The starting design was a 117-residue nanobody set against the CheW protein from Hippea.

Target sequence: MTAQNVDLFDKSLALNEDLEEEIAKKSQKSNAIIMKDEYEQVVGFILNQELFGVDILDVEEIIKPVDYTFVPNTKPFVLGVINLRGKIIPIVDLRVKFSFKIKPISADTRIIIISHEEYNVGFVVDKIEKVYYIEKKNIEPTPPNIPPSIEKYVKGVGKMPKNIITLLNIEELLHEGGSLYSKSLSKPAEVENG

Starting binder: QVQLAESGGGLVQPGGSLRLSCSASGGDVSLPIMGWYRQAPGKQRELVASIVMILDGDTNYADSVKGRFTISRDNVEKRVYLEMNNLKPEDTAVYYCNARHRKTEYWGQGTQVTVSS

Backbone model:
């Protein structure tokens, strides 16, 4: 962990100085308890040039791409599994799940490991951005122009001064991803979870 | 099971300094957000400082401690620290380490900080 090369962070901070000042003013009037009640903390990432986010509290780990083991007879969006410190974690390609075009692995590609109940699932994303702080009052319902292929996985849209971030519903994402096998196969109990 | 252990509290004169430490052990889950809360007698527990344990480690502070307190982390040892400088009698409280994972909050037993002459 280094303090060097914070240019991108500094640019982001500079561009958000007015927002940070407004947050500080609210904190002065209402104290730190309001921060938990007024804001969502979200890990932002890029898929298909669009900004998406998931609740930071659901993120287990962010890793660079690793070789995965192909598992036959799984849904098309399941690339395989990895062994991460003794845990078998399925790797899901959100681009396939959302019907986006598939992009080649790049230096920015990451895997976000998300927890749900007793399972971890890894999602391949084009790039990890940063942690965003979004006032809950600025989270709007899913707009009607959201593509139907992703609509049920969206819990809302966060409006920020320079960005719009599509917030994902982890439970909905993992609910369908919990059935990783094609319906025509017998299912190992430990792999199949719905 | 996640367990949090605080240390570093004590009695200090106004204007003095203390460094609190919190270690997380047990459980095999990430703790994406950790921080310090404090509670004085008869008052609500309040956030003092928090730090994101992943990515660049964003921090947040209560206005009453900005410029005097610094939160930091050690991801390898799963520890967080609170450097408290220029302490005031109003900082007297039990300080609790806090960690969050999904919908669960974990709390330490607390460490007493007393600022008095």
């Amino acid at each position: 962990m280094t303090a060097q090369n914070v240019d991108l962070f500094d640019k982001s901070l500079a561009l958000n100085e007015d927002l940070e000042e407004e947050i500080a003013k609210k904190s002065q009037k209402s104290n730190a308890i309001i921060m938990k009640d007024e804001y969502e903390q979200v890990v932002g990432f890029i898929l298909n040039q669009e900004l998406f986010g998931v609740d930071i509290l659901d993120v287990e780990e962010i890793i660079k791409p690793v070789d995965y083991t192909f598992v036959p007879n799984t849904k098309p969006f399941v690339l395989g599994v990895i062994n991460l410190r003794g845990k078998i974690i399925p790797i899901v390609d959100l681009r396939v799940k959302f019907s986006f075009k598939i992009k080649p692995i790049s230096a920015d590609t990451r895997i976000i490991i998300i927890s749900h109940e007793e399972y971890n699932v890894g999602f391949v994303v084009d790039k990890i951005e940063k942690v965003y702080y979004i006032e809950k009052k600025n989270i709007e319902p899913t707009p009607p122009n959201i593509p139907p292929s992703i609509e049920k996985y969206v819990k809302g849209v966060g409006k920020m001064p320079k960005n719009i971030i599509t917030l994902l519903n982890i439970e909905e994402l993992l609910h369908e991803g919990g059935s990783l096998y094609s319906k025509s196969l017998s299912k190992p109990a430990e792999v199949e979870n719905g | 099971q996640v367990q949090l252990a605080e240390s570093g509290g004590g009695l200090v004169q106004p204007g003095g300094s203390l460094r609190l430490s919190c270690s997380a052990s047990g459980g095999d889950v990430s703790l994406p957000i950790m921080g310090w809360y404090r509670q004085a007698p008869g008052k609500q527990r309040e956030l003092v400082a928090s730090i994101v344990m992943i990515l660049d480690g964003d921090t947040n502070y209560a206005d009453s401690v900005k410029g005097r307190f610094t939160i930091s982390r050690d991801n390898v040892e799963k520890r967080v620290y609170l450097e408290m400088n220029n302490l005031k009698p109003e900082d007297t409280a039990v300080y609790y380490c806090n960690a969050r994972h999904r919908k669960t909050e974990y709390w330490g037993q607390g460490t007493q900080v007393t600022v008095s002459s």

Numbering runs sequentially along each chain, not by an antibody scheme. All structures and binding outcomes here were computed rather than measured.

The binder's Pro32 and Ile33 (CDR1) and Val52 and Ile54 (CDR2) covered a hydrophobic patch formed by target Ile56, Leu57 and Val59, while binder Leu55 lay against neighboring strands. Binder Ser30 and His101 hydrogen-bonded to target Glu60, and binder Asp28, Arg102 and Glu105 formed salt bridges with target Lys87, Asp58 and Lys36, respectively. Each mutant was built on, and compared with, the best design so far, called the working design.

## Mutant 1: Val29 to Phe

Binder Val29, in CDR1, only grazed target Glu60. Replacing it with Phe made the binder superior to the start in predicted binding, and this became the working design. The ring also hardly reached Glu60, but binder Ser30 gained a hydrogen bond to that residue's backbone, suggesting an indirect effect on loop shape.

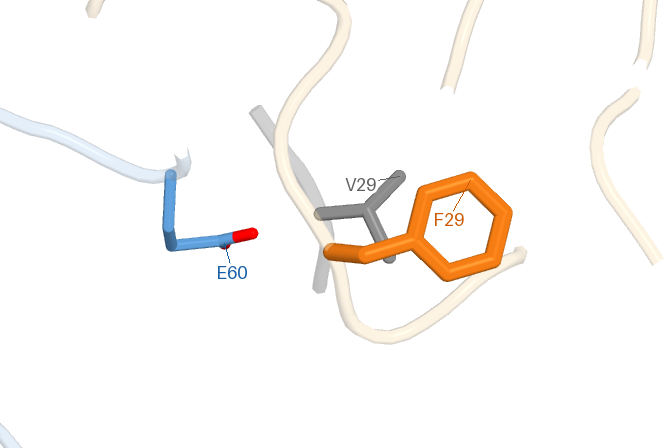
Val29 to Phe beside target Glu60, with the old side chain gray, the new one orange and the target blue. Each close-up shows one of several predicted models, with close polar atoms joined by dashes; some don't hold up in repeat predictions, and the text doesn't count them.

## Mutant 2: Pro32 to Ile, Ile33 to Ser

Both original CDR1 residues rested on target Ile56 and Leu57. The double replacement greatly weakened predicted binding, and no reliable pose emerged. Losing proline's rigidity or isoleucine's hydrophobic surface could have been responsible; the two were not separated.

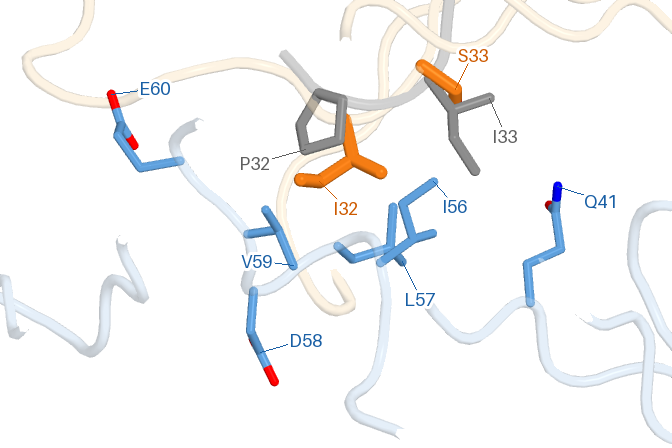
Pro32 to Ile and Ile33 to Ser, overlaid on the earlier pose near target Ile56 and Leu57.

## Mutant 3: Leu55 to Trp

In CDR2, Leu55 nestled against target Val43, Ile62 and Ile128. Trp here likely made a far poorer binder than the working design. The complex could not be modelled confidently, perhaps because the indole was too large for a site that fitted leucine.

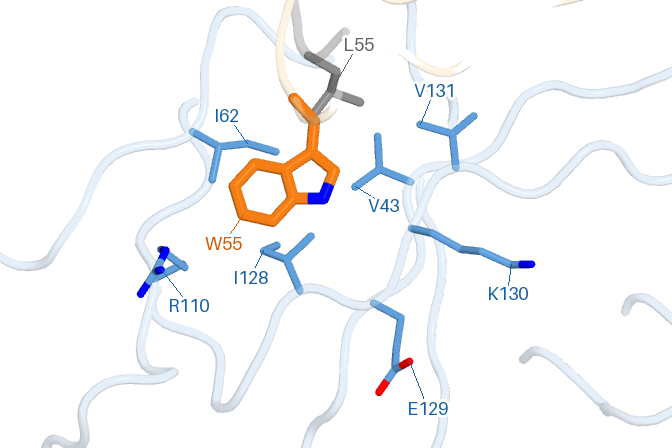
Leu55 to Trp among target Val43, Ile62 and Ile128.

## Mutant 4: His101 to Leu

His101, in CDR3, hydrogen-bonded to target Ser115. The Leu mutant was predicted to perform far worse and had no dependable pose. Leucine's side chain cannot form hydrogen bonds, so it probably suited this polar spot poorly.

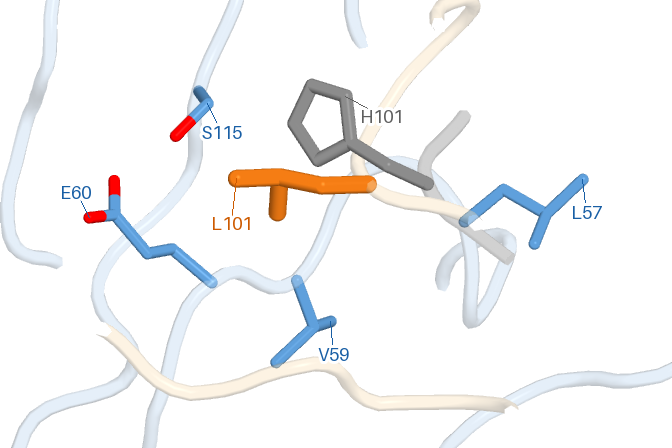
His101 to Leu near target Glu60 and Ser115.

## Mutant 5: Ile33 to Trp

Binder Ile33, lying on target Ile56 and Leu57, was now replaced alone. Trp sharply reduced the computed affinity and left the pose uncertain. Hydrophobicity alone was apparently insufficient, and the patch may have needed a compact side chain.

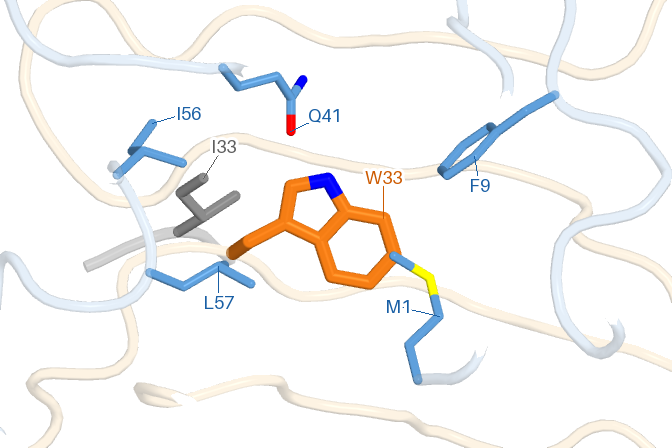
Ile33 to Trp near target Gln41, Ile56 and Leu57.

## Mutant 6: Phe29 to Asn, Arg100 to Trp

Binder Phe29 brushed target Glu60, while Arg100 in CDR3 leaned on target Leu57. With both replaced, predicted affinity declined steeply. There was no trustworthy pose to interpret, and neither replacement could be blamed individually.

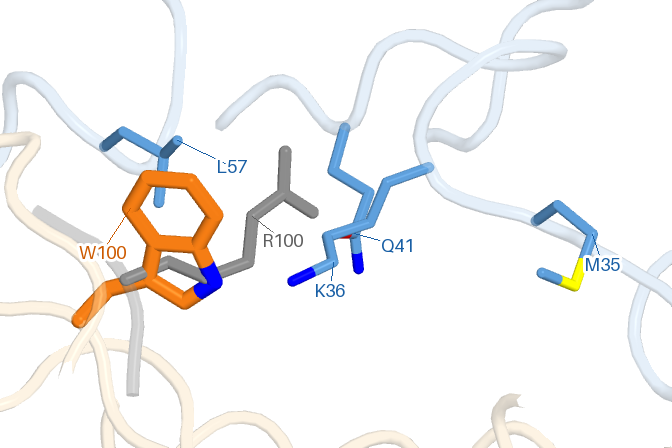
Arg100 to Trp near target Lys36 and Leu57.

## Mutant 7: Arg102 to Ser

Arg102, in CDR3, had a salt bridge to target Asp58, packing and a hydrogen bond with His116, and a backbone-to-backbone bond with Leu57. Ser left predicted binding on par with the working design and was not kept.

Ser102 retained the backbone bond and hydrogen-bonded to target Asp58 and the Glu117 backbone. Elsewhere, bonds formed to target Tyr133 and the Ser115 backbone, while one to Val59 disappeared. The new polar contacts plausibly offset the lost ones.

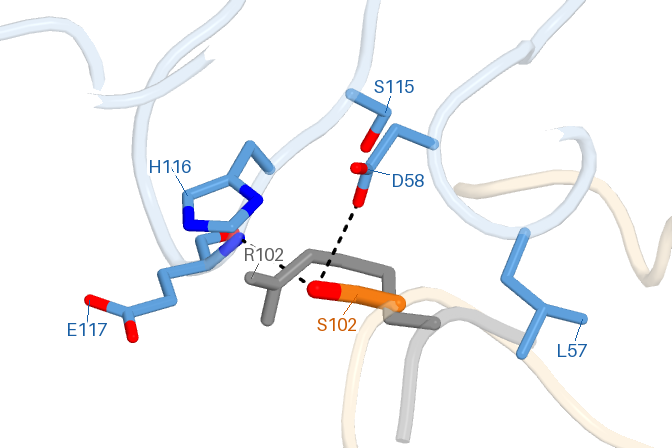
Arg102 to Ser with target Leu57, Asp58, His116 and Glu117.

## Mutant 8: His101 to Arg

Binder His101 still had its hydrogen bond to target Ser115. Arg strengthened predicted binding and joined Phe29 in the working design. It kept the Ser115 bond and added a salt bridge to target Glu60, while the pose shifted and binder Ser30 lost its bond to the target's Val59 backbone. A long, positive side chain able to serve both partners probably explained the gain.

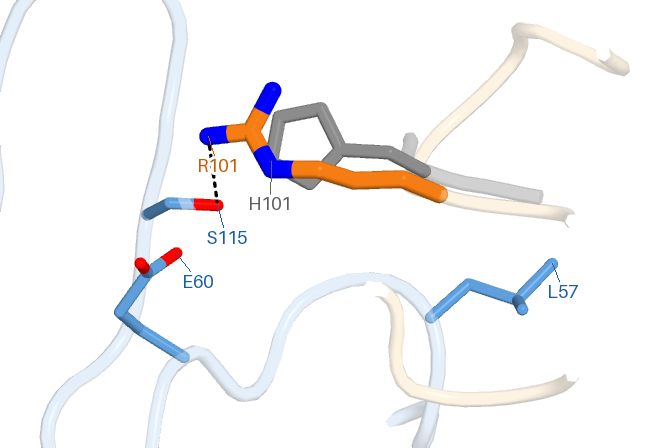
His101 to Arg near target Glu60 and Ser115, with the old binder overlaid on the new pose.

## Mutant 9: Ile54 to Val

Ile54, in CDR2, touched target Ile56 and Val59. The Val mutant was expected to bind about as well as the working design, which stayed unchanged. In a shifted pose, Val54 reached only Ile56, suggesting that the Val59 contact contributed little.

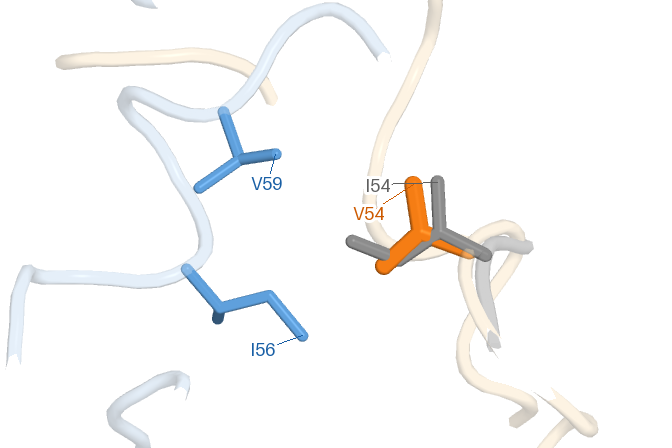
Ile54 to Val near target Ile56 and Val59, with the old binder overlaid on the new pose.

## Mutant 10: Asp58 to Tyr

The binder's own Asp58, in CDR2, only skimmed target Val131 and Tyr133. The Tyr mutant performed far worse in the predictions and yielded no convincing pose. Such light contacts did not explain the loss, though a bulky ring may have been hard to accommodate.

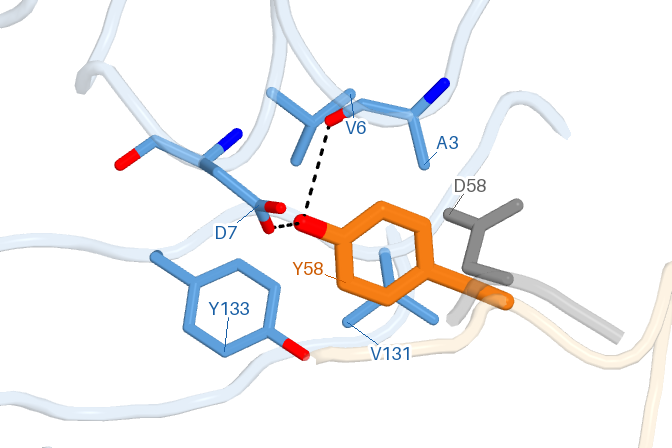
Binder Asp58 to Tyr near target Val131 and Tyr133.

## Mutant 11: Leu55 to His

Binder Leu55 now contacted target Val43, Ile62, Ile128 and Lys130. His was computed to be a strongly affinity-reducing replacement. The pose moved, and His55 kept Ile62 and Ile128 and hydrogen-bonded to the target's Glu129 backbone, but lost Val43 and Lys130. Together with the Trp result, this suggested a preference for an aliphatic side chain over a flat ring.

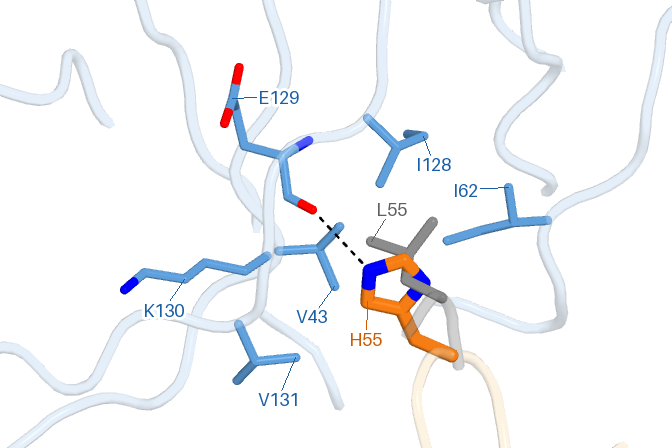
Leu55 to His among target Val43, Ile62, Ile128 and Glu129.

## Mutant 12: Phe29 to Glu

Binder Phe29 made only glancing contact with target Glu60. With Glu in its place, predicted affinity fell sharply. The contact stayed marginal, but the pose shifted: binder Asp28 lost its backbone bond to target Lys87, and binder Arg102 settled against target Leu57 and Asp58. Repulsion from Glu60, or a change in loop shape without the ring, may have been the cause.

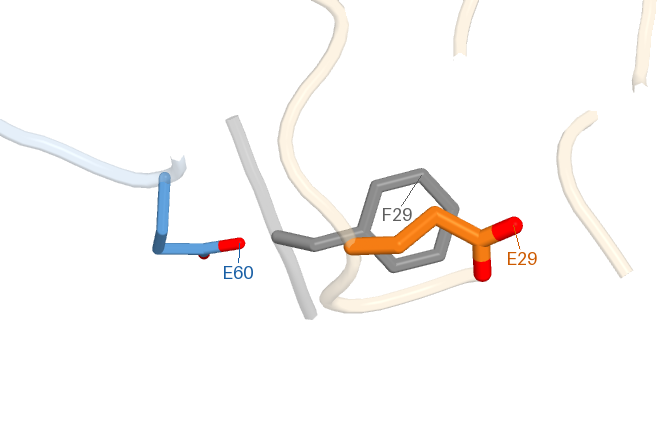
Phe29 to Glu beside target Glu60.

## Mutant 13: Arg102 to Asn, Lys103 to Ser

In CDR3, Arg102 now bonded to the backbones of target Leu57 and Glu117 and lay against Ser115 and His116; binder Lys103 had no lasting contact. The pair of replacements made the binder superior in predicted binding, and both entered the working design.

Asn102 kept the backbone-to-backbone bond and added hydrogen bonds to target Asp58 and the backbones of Leu57 and Ser115. Ser103 found no steady partner. The short amide plausibly fitted this polar site well, although its effect was not isolated from that of Ser103.

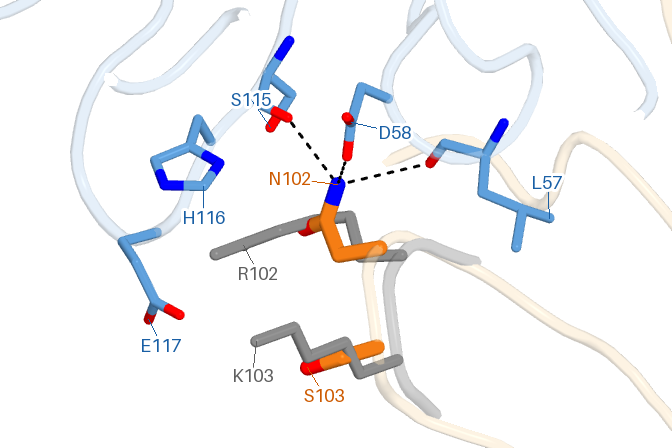
Arg102 to Asn and Lys103 to Ser with target Leu57, Asp58 and Ser115.

## Mutant 14: Asp58 to Leu

Binder Asp58 now hydrogen-bonded to target Tyr133. Leu weakened modelled binding, even though it rested against Tyr133 and the binder's framework Leu47 gained contact with target Ala32. This position seemed to favor a small polar residue over extra hydrophobic surface.

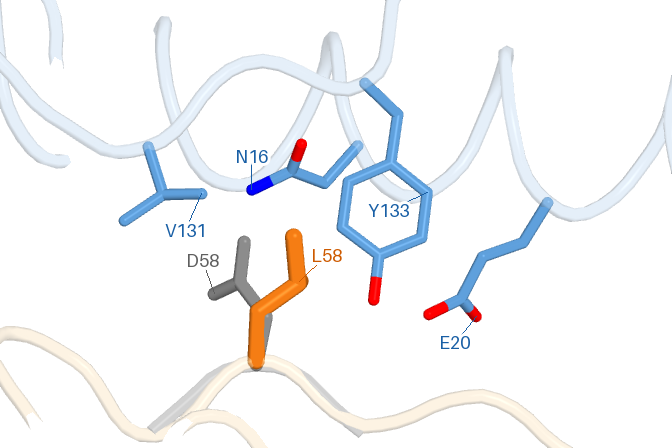
Binder Asp58 to Leu near target Val131 and Tyr133, with the old binder overlaid on the new pose.

## Mutant 15: Asp58 to Phe

The same binder Asp58, bonded to target Tyr133, was next replaced with Phe. The prediction was a far poorer binder. Phe58 lay against Tyr133 in a shifted pose. Both aromatic replacements fared worse than Leu, so bulk probably added to the penalty.

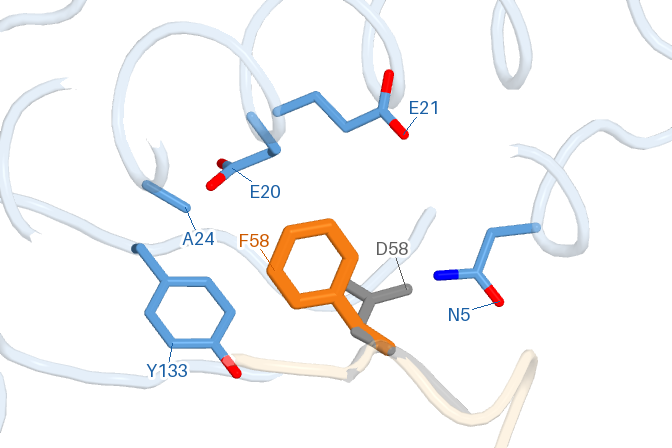
Binder Asp58 to Phe near target Tyr133, with the old binder overlaid on the new pose.

## Mutant 16: Thr104 to Asp

Thr104, in CDR3, had no persistent target contact. The Asp mutant was predicted to perform on par with the working design and was not kept. Asp104 also lacked a partner. Binder Asp58 lost its bond to target Tyr133, suggesting that this bond mattered little in itself.

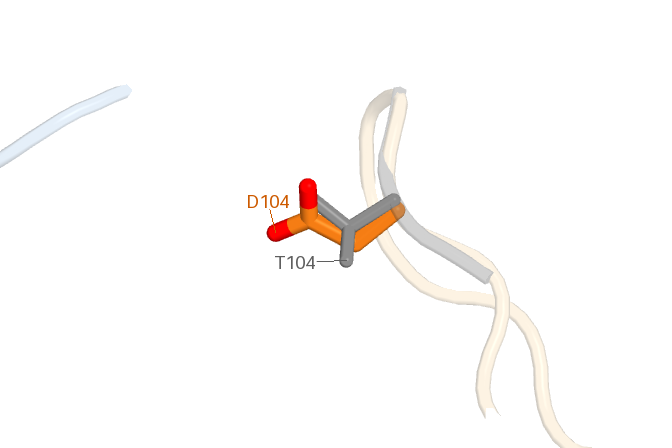
Thr104 to Asp, with no target residue close enough to draw.

## Mutant 17: Asp28 to Glu

Asp28, in CDR1, held target Lys87 through a salt bridge and a backbone hydrogen bond. Glu was computed to be affinity-neutral and was not carried forward. The backbone bond survived, while the salt bridge and the bond to target Tyr133 vanished, so both were apparently dispensable.

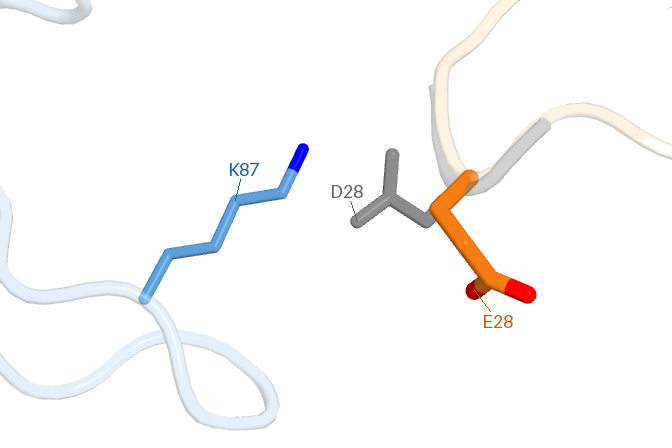
Asp28 to Glu beside target Lys87.

## Mutant 18: Glu105 to Asp

Glu105, in CDR3, formed a salt bridge with target Lys36. With Asp, predicted affinity held steady, and the working design stood. The shorter acid kept the bridge, probably explaining the tie. Binder Asn60 replaced binder Asp58 as the partner of target Tyr133, and binder Arg100 came close to the like-charged Lys36.

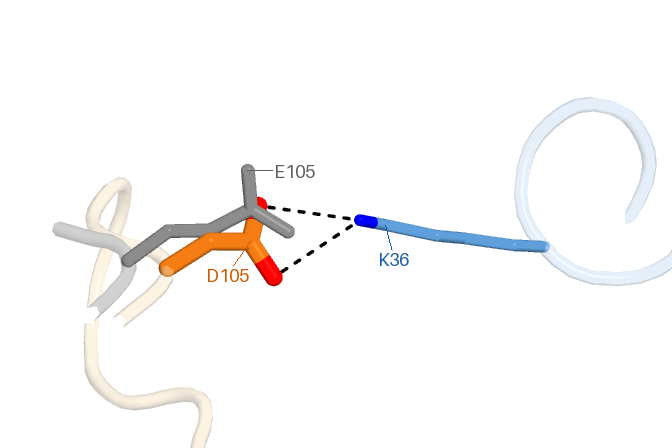
Glu105 to Asp beside target Lys36.

## The best design and its lessons

The best design was mutant 13, carrying Val29 to Phe, His101 to Arg, Arg102 to Asn and Lys103 to Ser. It was predicted to bind far better than the start, with a confidently modelled interface.

Final binder: QVQLAESGGGLVQPGGSLRLSCSASGGDFSLPIMGWYRQAPGKQRELVASIVMILDGDTNYADSVKGRFTISRDNVEKRVYLEMNNLKPEDTAVYYCNARRNSTEYWGQGTQVTVSS

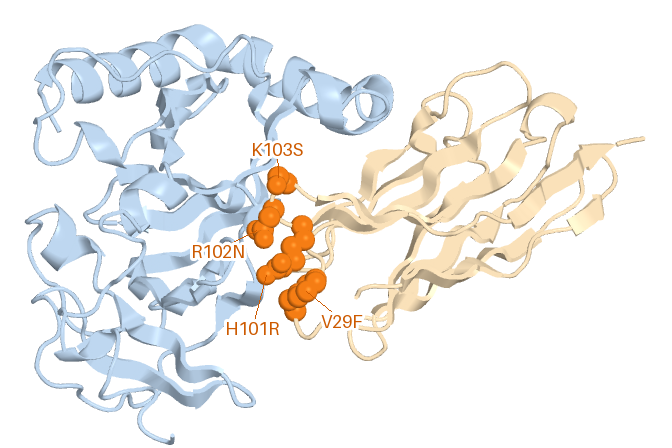
The final complex, with the target pale blue, the binder pale orange and side chains that differ from the start as orange spheres.

The predictions favored a compact aliphatic core: binder Pro32, Ile33, Val52 and Ile54 around target Ile56 and Leu57, and binder Leu55 on target Val43 and Ile62. Val was tolerated at binder position 54, but Trp at 33 and either Trp or His at 55 were heavily penalized.

Beside that core, they favored matched polar groups: binder Ser30 and Arg101 on target Glu60, Arg101 also reaching target Ser115, and a hydrogen-bonding residue at binder 102 (best as Asn alongside Ser103) facing target Leu57 and Asp58. Either acid served at binder positions 28 and 105, opposite the target's lysines. Phe was preferred at binder 29 despite little direct contact. The other choices to avoid, by these predictions, were Glu at 29, Leu at 101, and hydrophobic or aromatic replacements for the binder's Asp58.